# A nanobody against a Spiroplasma Asp23/Gls24 family protein

Target, an Asp23/Gls24 family envelope stress response protein from an unclassified Spiroplasma, or possibly one domain of it: MKLIDVDKIAHIIKQVVSITPGVVAFAYSRENKENEDAIALEKDITPAIDVKKIEPNHYGVKIHIISSIHTNIFEVLQEVQHRVKYELEKQMEFDSNFKIDICIDDLISE

Starting nanobody: QVQLVESGGGLVQAGGSLRLSCAASGSTFSNYIMGWYRQAPGKQRELVAAIISSGKTYYADSVKGRFTLSRDNAKNTVYLQMNSLKPEDTAVYYCNVNDFEPYWGQGTQVTVSS

This is the structural model for those sequences.
Amino acid sequence: MKLIDVDKIAHIIKQVVSITPGVVAFAYSRENKENEDAIALEKDITPAIDVKKIEPNHYGVKIHIISSIHTNIFEVLQEVQHRVKYELEKQMEFDSNFKIDICIDDLISE
Amino acid sequence: QVQLVESGGGLVQAGGSLRLSCAASGSTFSNYIMGWYRQAPGKQRELVAAIISSGKTYYADSVKGRFTLSRDNAKNTVYLQMNSLKPEDTAVYYCNVNDFEPYWGQGTQVTVSS
């Protein structure tokens, strides 16, 4: 049984999410509290990623970001979640199923 | 699995007010971005307002200052207070939530007569 390689997951996520319109930065993963600003990550985005094993070969992945707001935000989130899911599953030769949740921890105006 | 139920639409005169509600069942709201879209006949669906878990909100320019989005986490419900309504606000209003999958409500009709 192969373990999920966290570095490979983070690498794929960074490649897909970083080029997404509106993404300003990855944010440190923590429980969100009202009126608290998110903490931006500069280099290593691994702290923005929470991976949870739901069942054998079934993982939930939460990705924390800071986003600028735009009219397409829900459509963009859907596309990015589908793309990350596909790339992660492809990396695991479709032996694993992934559920991707992109959490917007902060909104900034442009 | 999340189900969304919109309510509060109806017919109102220009200058009037309506309050839309979107109640969610299933999962909790804790990580969701929620929003309201609207679609008038023959037009593309447009984002009206959105709220994130921290309570920060976004409003389309066409509704700023007239619409207020709020949430009640105890009831898993968001509210869109619509004031100073105009005929151009006439549309079907949809609640949307994005979690692992997108969820849409059935829509509620808002009609603003001149």

The target site combines a helix bearing Ile73, Phe74, Leu77, Gln78 and Gln81, the loop leading into it, and a neighbouring stretch, mostly strand, from Lys99 to Leu107. The nanobody meets it with its CDR1, CDR2 and CDR3 loops and some framework residues. Numbering is sequential along each chain, with no antibody scheme applied.

All structures and binding effects here are computed, and none is measured. Each round mutates the running best, initially the starting nanobody, and is compared with it.

## CDR2 and CDR1

Q: What does Ile52Trp do in CDR2?

A: The modelled interaction gets much weaker. Ile52 rests against target Ile104, Asp106 and Leu107, whereas the tryptophan variant cannot be placed reliably. Its large ring probably does not fit the space that isoleucine fills.

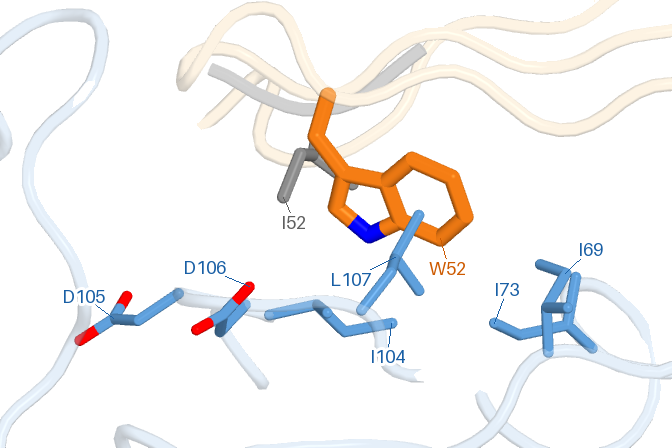
Ile52Trp laid onto the earlier pose near target Ile104, Asp106 and Leu107, with the old side chain gray, the new one orange and target residues blue. The close-ups each come from a single predicted structure, whose polar contacts are dashed; the text goes by what most predictions agree on, which may be fewer bonds.

Q: How does Ser54Gly fare in the same loop?

A: The modelled interaction is about the same, and the mutation is not kept. Serine only grazes target Lys33 and Asn35, and glycine just brushes Glu34, so there seems little to lose at this edge.

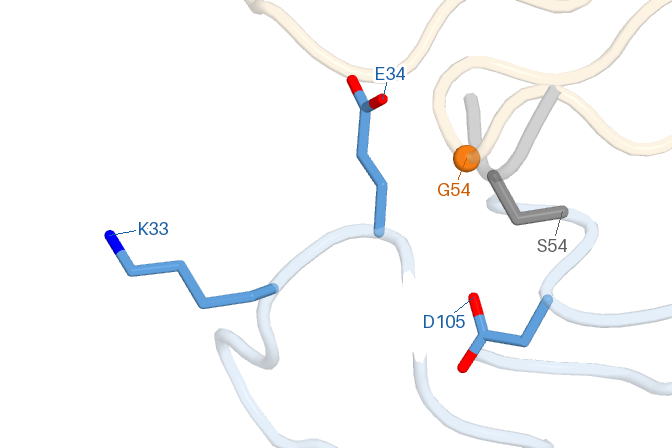
Ser54Gly with target Lys33, Glu34 and Asp105.

Q: What follows from Ile33Gly in CDR1?

A: This round leaves the modelled interaction much weaker. Ile33 touches target Ile73 and Phe74, but with glycine no dependable binding arrangement emerges. Having no side chain at all may leave Phe74 uncovered and make the binder's backbone too flexible.

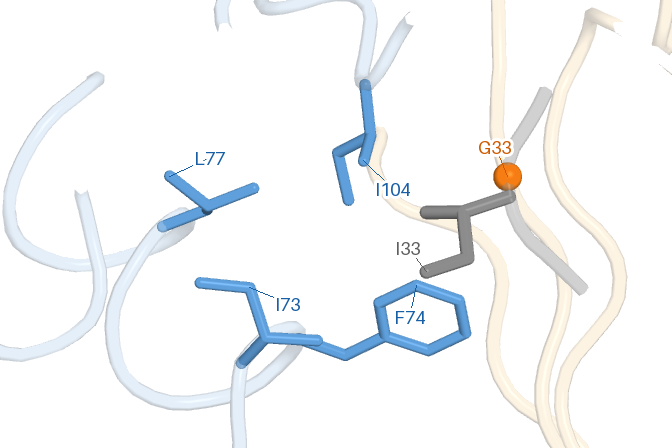
Ile33Gly with target Ile73, Phe74, Leu77 and Ile104.

## CDR3 alongside CDR2

Q: What happens when Ile52Leu, Lys56Arg and Phe100His come together?

A: The modelled interaction becomes much weaker. Beforehand, Ile52 lies by target Leu107, Lys56 forms salt bridges with target Asp37 and Asp106, and Phe100 lies along target Lys99, Ile100 and Asp101. The variant's position is uncertain, and no single mutation can be blamed.

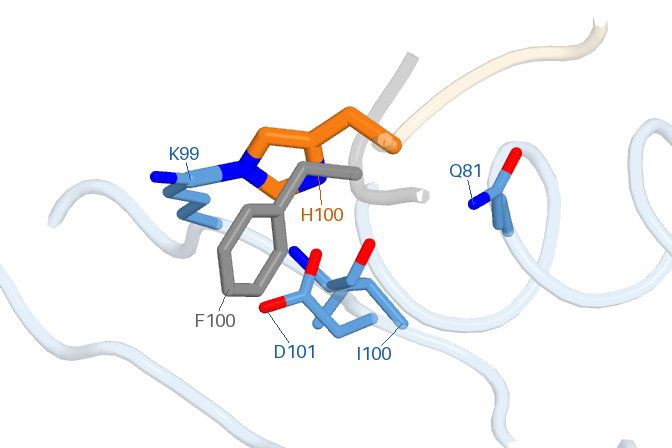
Phe100His with target Gln81, Lys99, Ile100 and Asp101.

Q: What about Phe100Lys alone in CDR3?

A: A weaker modelled interaction results, with no trustworthy structure of the complex. The ring that covered target Lys99, Ile100 and Asp101 gives way to a positive charge, which the target's Lys99 may repel.

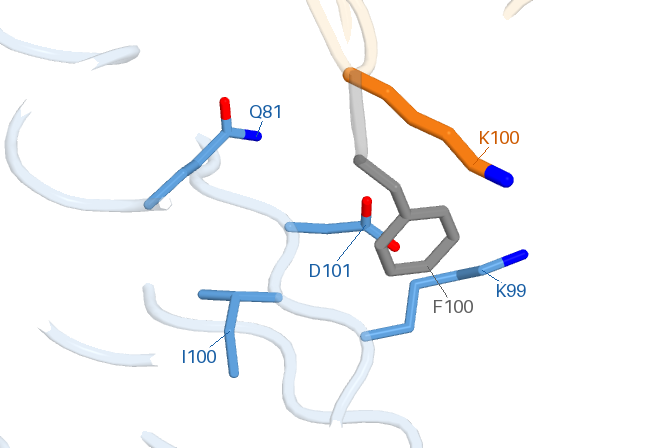
Phe100Lys with target Lys99, Ile100 and Asp101.

Q: How does the design respond to Asn98Ile, also in CDR3?

A: The modelled interaction gets weaker. Asn98 touches target Phe74 and hydrogen-bonds to Gln81, while the variant's contacts are uncertain. Isoleucine's side chain cannot hydrogen-bond, and its branched shape may suit this spot less than an amide does.

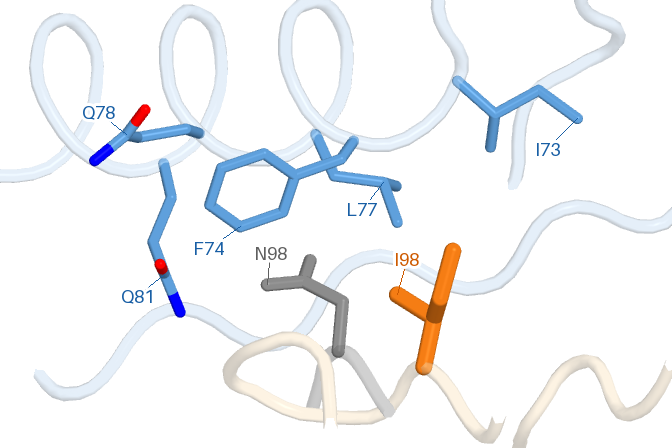
Asn98Ile with target Phe74, Leu77, Gln78 and Gln81.

Q: What comes of combining Ile52Asn, Tyr58Asp and Asp99Asn?

A: Together they make the modelled interaction much weaker, and no reliable pose is found. Previously Ile52 met target Ile104 and Leu107, Tyr58 leaned on target Ile69, and Asp99 made a backbone hydrogen bond to target Gln81. Putting small polar groups against hydrophobic surface could be costly, but the effects cannot be separated.

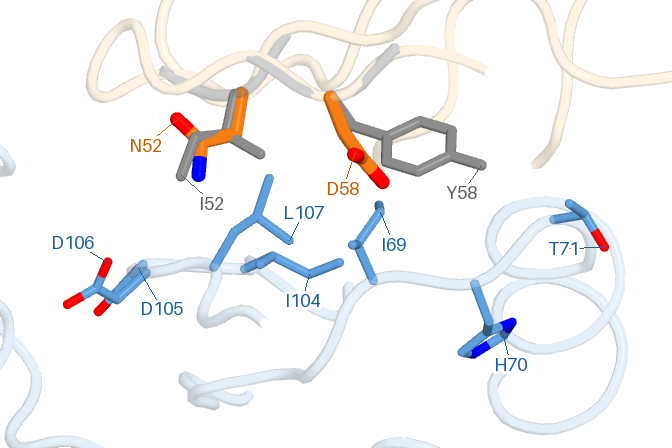
Ile52Asn and Tyr58Asp laid onto the earlier pose, with target Ile69, Thr71, Ile104 and Leu107.

## Along CDR2

Q: What is the effect of Ile52Thr?

A: The modelled interaction is much weaker, and the binder has no well-defined placement. Threonine branches like isoleucine but is shorter and polar, so it probably fills the space by target Ile104 and Leu107 poorly.

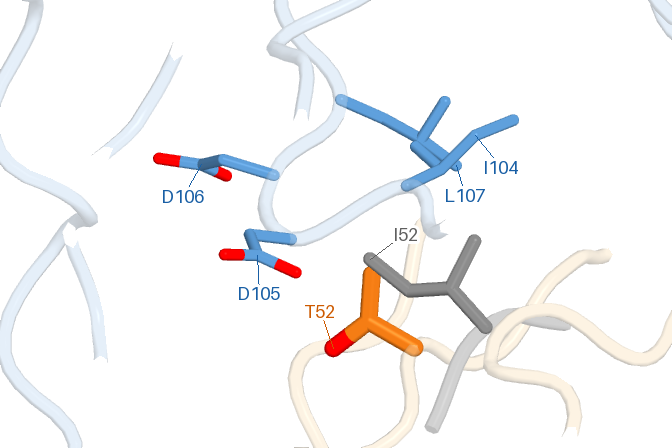
Ile52Thr with target Ile104, Asp106 and Leu107.

Q: And Ser53Thr, next door?

A: The modelled interaction hardly changes, so serine stays. It has no lasting contact with the target, and threonine only skims target Asn32. The added methyl group apparently finds little to do.

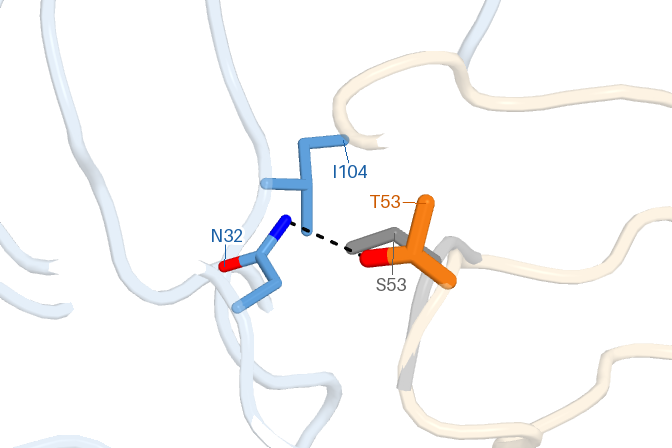
Ser53Thr with target Asn32 and Ile104.

Q: Where does Tyr58Gln lead?

A: The modelled interaction gets much stronger, and this becomes the running best. Tyrosine leans on target Ile69, whereas glutamine hydrogen-bonds to the target backbone at Ile69, Thr71 and Ile73 and touches Ile73. Its flexible amide can both donate and accept hydrogen bonds, which likely suits this exposed backbone.

Elsewhere, binder Ile33 gains contact with target Leu77 and Ile104, and framework Tyr37 bonds to target Asn72. Framework Leu47 loses touch with target Thr71.

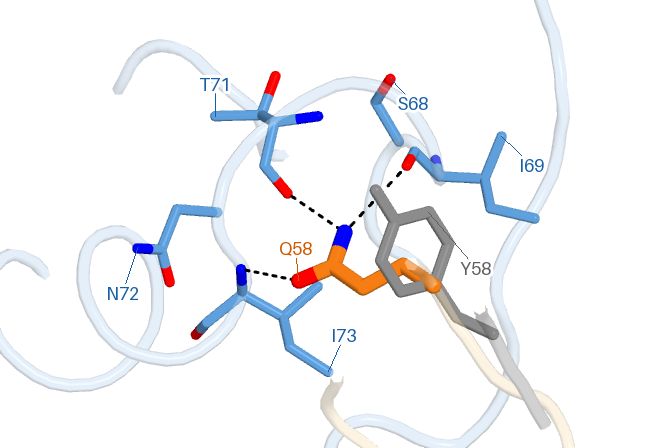
Tyr58Gln with target Ile69, Thr71, Asn72 and Ile73.

Q: With Gln58 in place, what does Ile52Val do?

A: It makes the modelled interaction much weaker. Valine still touches target Ile104, Asp106 and Leu107, and binder Ser54 gains hydrogen bonds to target Asp105 and Asp106. However, binder Asn31, Ile33 and Tyr37 lose their respective contacts with target Cys103, Ile73 and Asn72. The shorter side chain may draw CDR2 inward and disturb the fit elsewhere.

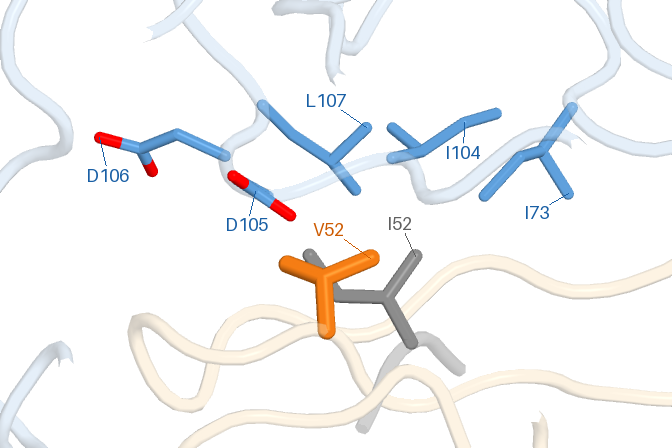
Ile52Val with target Ile73, Ile104, Asp106 and Leu107.

## CDR3 and CDR1

Q: How does Phe100Glu compare with the running best?

A: The modelled interaction stays about level, and Phe100 remains. Glutamate forms a salt bridge with target Lys99 but gives up the ring's contacts with Ile100 and Asp101. Binder Asn98 also loses hydrogen bonds to target Gln78 and Gln81, so gains and losses seem to cancel.

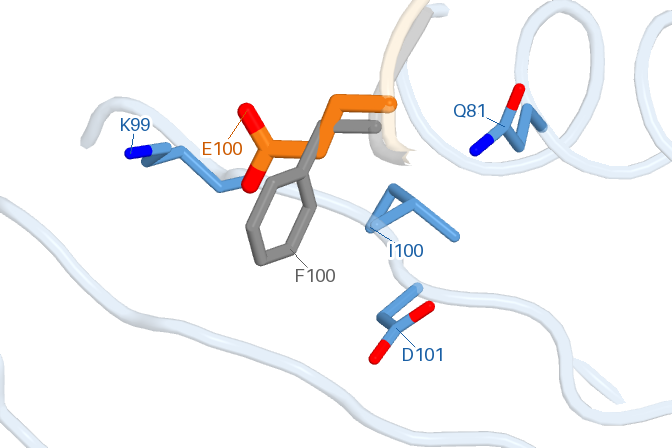
Phe100Glu with target Lys99, Ile100 and Asp101.

Q: What does Asp99Glu bring?

A: There is no real change in the modelled interaction, and it is not carried forward. The backbone hydrogen bond to target Gln81 persists, while the negative charge no longer sits close to target Asp101. Easing that repulsion appears to be worth little by itself.

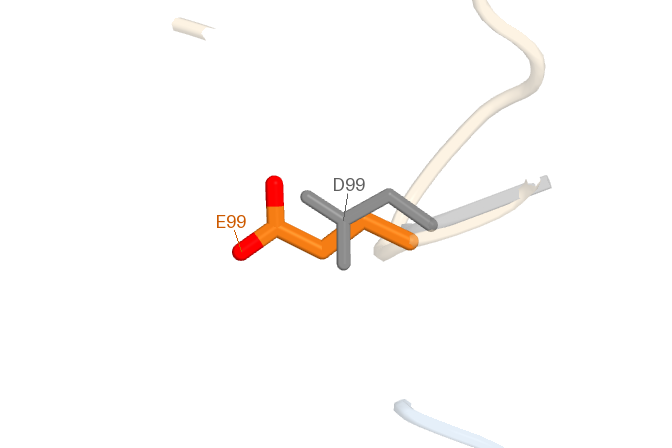
Asp99Glu, with no target residue close enough to be drawn.

Q: Back in CDR1, what happens with Ile33Ala?

A: The modelled interaction gets stronger, giving a new running best. Isoleucine touches target Ile73, Phe74, Leu77 and Ile104, and alanine retains only Phe74. Binder Tyr32 now lies against target Asp101 and hydrogen-bonds to it, although binder Asn31, Lys56 and Asn96 lose contact with target Cys103, Leu107 and Phe74, respectively.

These contacts do not fully explain the gain. A methyl group may let CDR1 settle differently without glycine's flexibility, though glycine was tried before Gln58 was present.

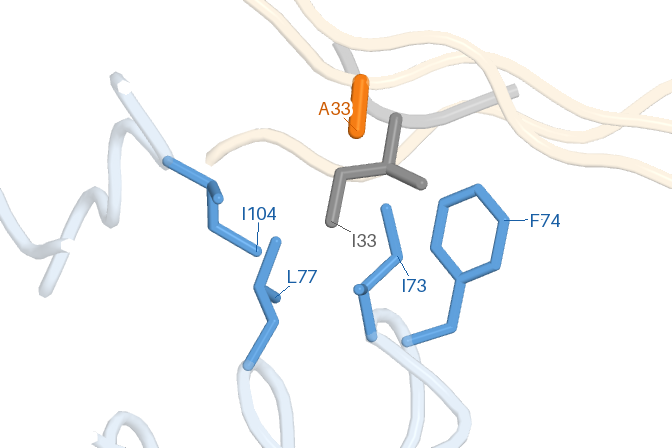
Ile33Ala with target Ile73, Phe74, Leu77 and Ile104.

Q: What does Asn98Gln do on this design?

A: The modelled interaction is essentially unchanged, so Asn98 stays. Asparagine here touches target Leu77, and the longer glutamine keeps that contact while hydrogen-bonding to Gln78 and Gln81. The new bonds bring no clear benefit, perhaps because they only replace bonds to water.

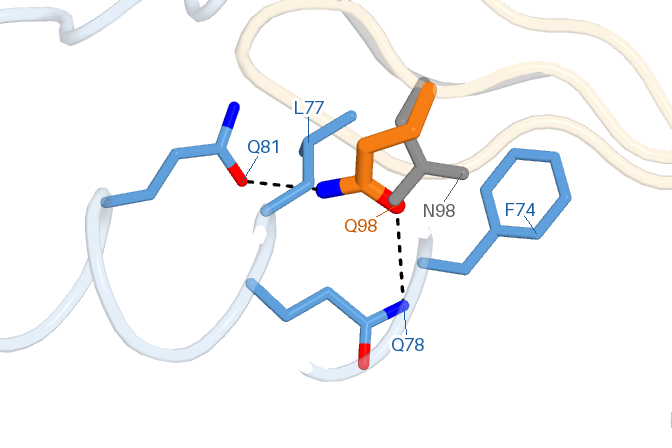
Asn98Gln with target Leu77, Gln78 and Gln81.

Q: How do Asn98Gln, Asp99Trp and Pro102Ile fare together?

A: The modelled interaction gets stronger, and all three join the running best. Gln98 adds contact with target Phe74 and a hydrogen bond to Gln81 while still touching Leu77. Trp99 keeps the backbone bond to Gln81 and rests on target Asp101. Binder Ile102 sits against target Gln78, which proline only grazed.

Binder Tyr32 also reaches target Cys103, Asn96 regains target Phe74, and the Phe100 backbone bonds to target Gln81. Since Asn98Gln alone makes no clear difference, the gain probably needs one or both of the other mutations, perhaps through broader surface contact.

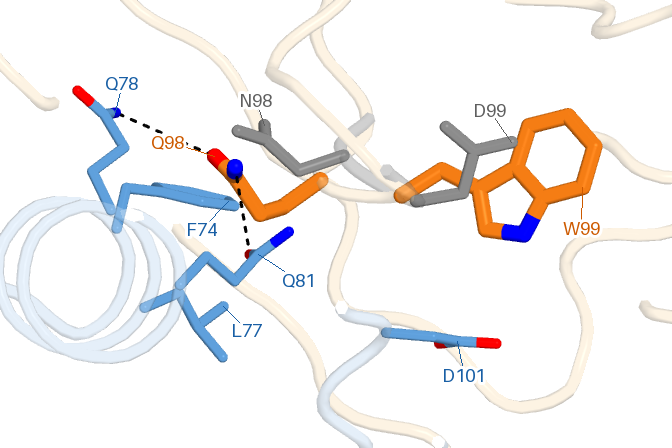
Asn98Gln and Asp99Trp with target Phe74, Leu77, Gln78, Gln81 and Asp101.

## The whole interface

The best design overall carries Ile33Ala, Tyr58Gln, Asn98Gln, Asp99Trp and Pro102Ile. Its modelled interaction is much stronger than the starting nanobody's, and its interface is predicted with confidence.

Final sequence: QVQLVESGGGLVQAGGSLRLSCAASGSTFSNYAMGWYRQAPGKQRELVAAIISSGKTQYADSVKGRFTLSRDNAKNTVYLQMNSLKPEDTAVYYCNVQWFEIYWGQGTQVTVSS

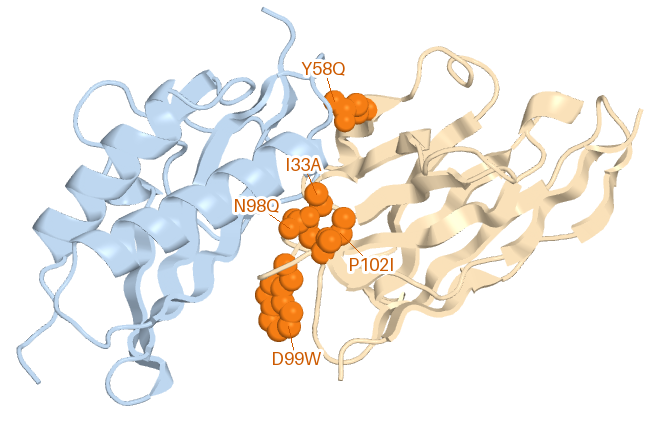
The final complex, with the target pale blue, the binder pale orange and side chains that differ from the start as orange spheres.

In CDR2, the predictions favor isoleucine at binder position 52, against target Ile104 and Leu107, and glutamine at 58, bonding to the target backbone from Ile69 to Ile73. Binder Lys56 pairs with target Asp37 and Asp106, though it is never varied alone. Positions 53 and 54 tolerate the small changes tried.

Around target Phe74, they favor alanine at binder position 33, with framework Tyr37 and Leu47 also covering the ring. In CDR3, they favor an amide at 98 near target Gln81, with Gln98, Trp99 and Ile102 supported as a set. Position 100 accepts either phenylalanine or glutamate beside target Lys99.

The predictions argue against glycine at binder position 33, isoleucine at 98 and lysine at 100. Above all, they discourage replacing Ile52, where tryptophan, threonine and even valine each make the modelled interaction much weaker.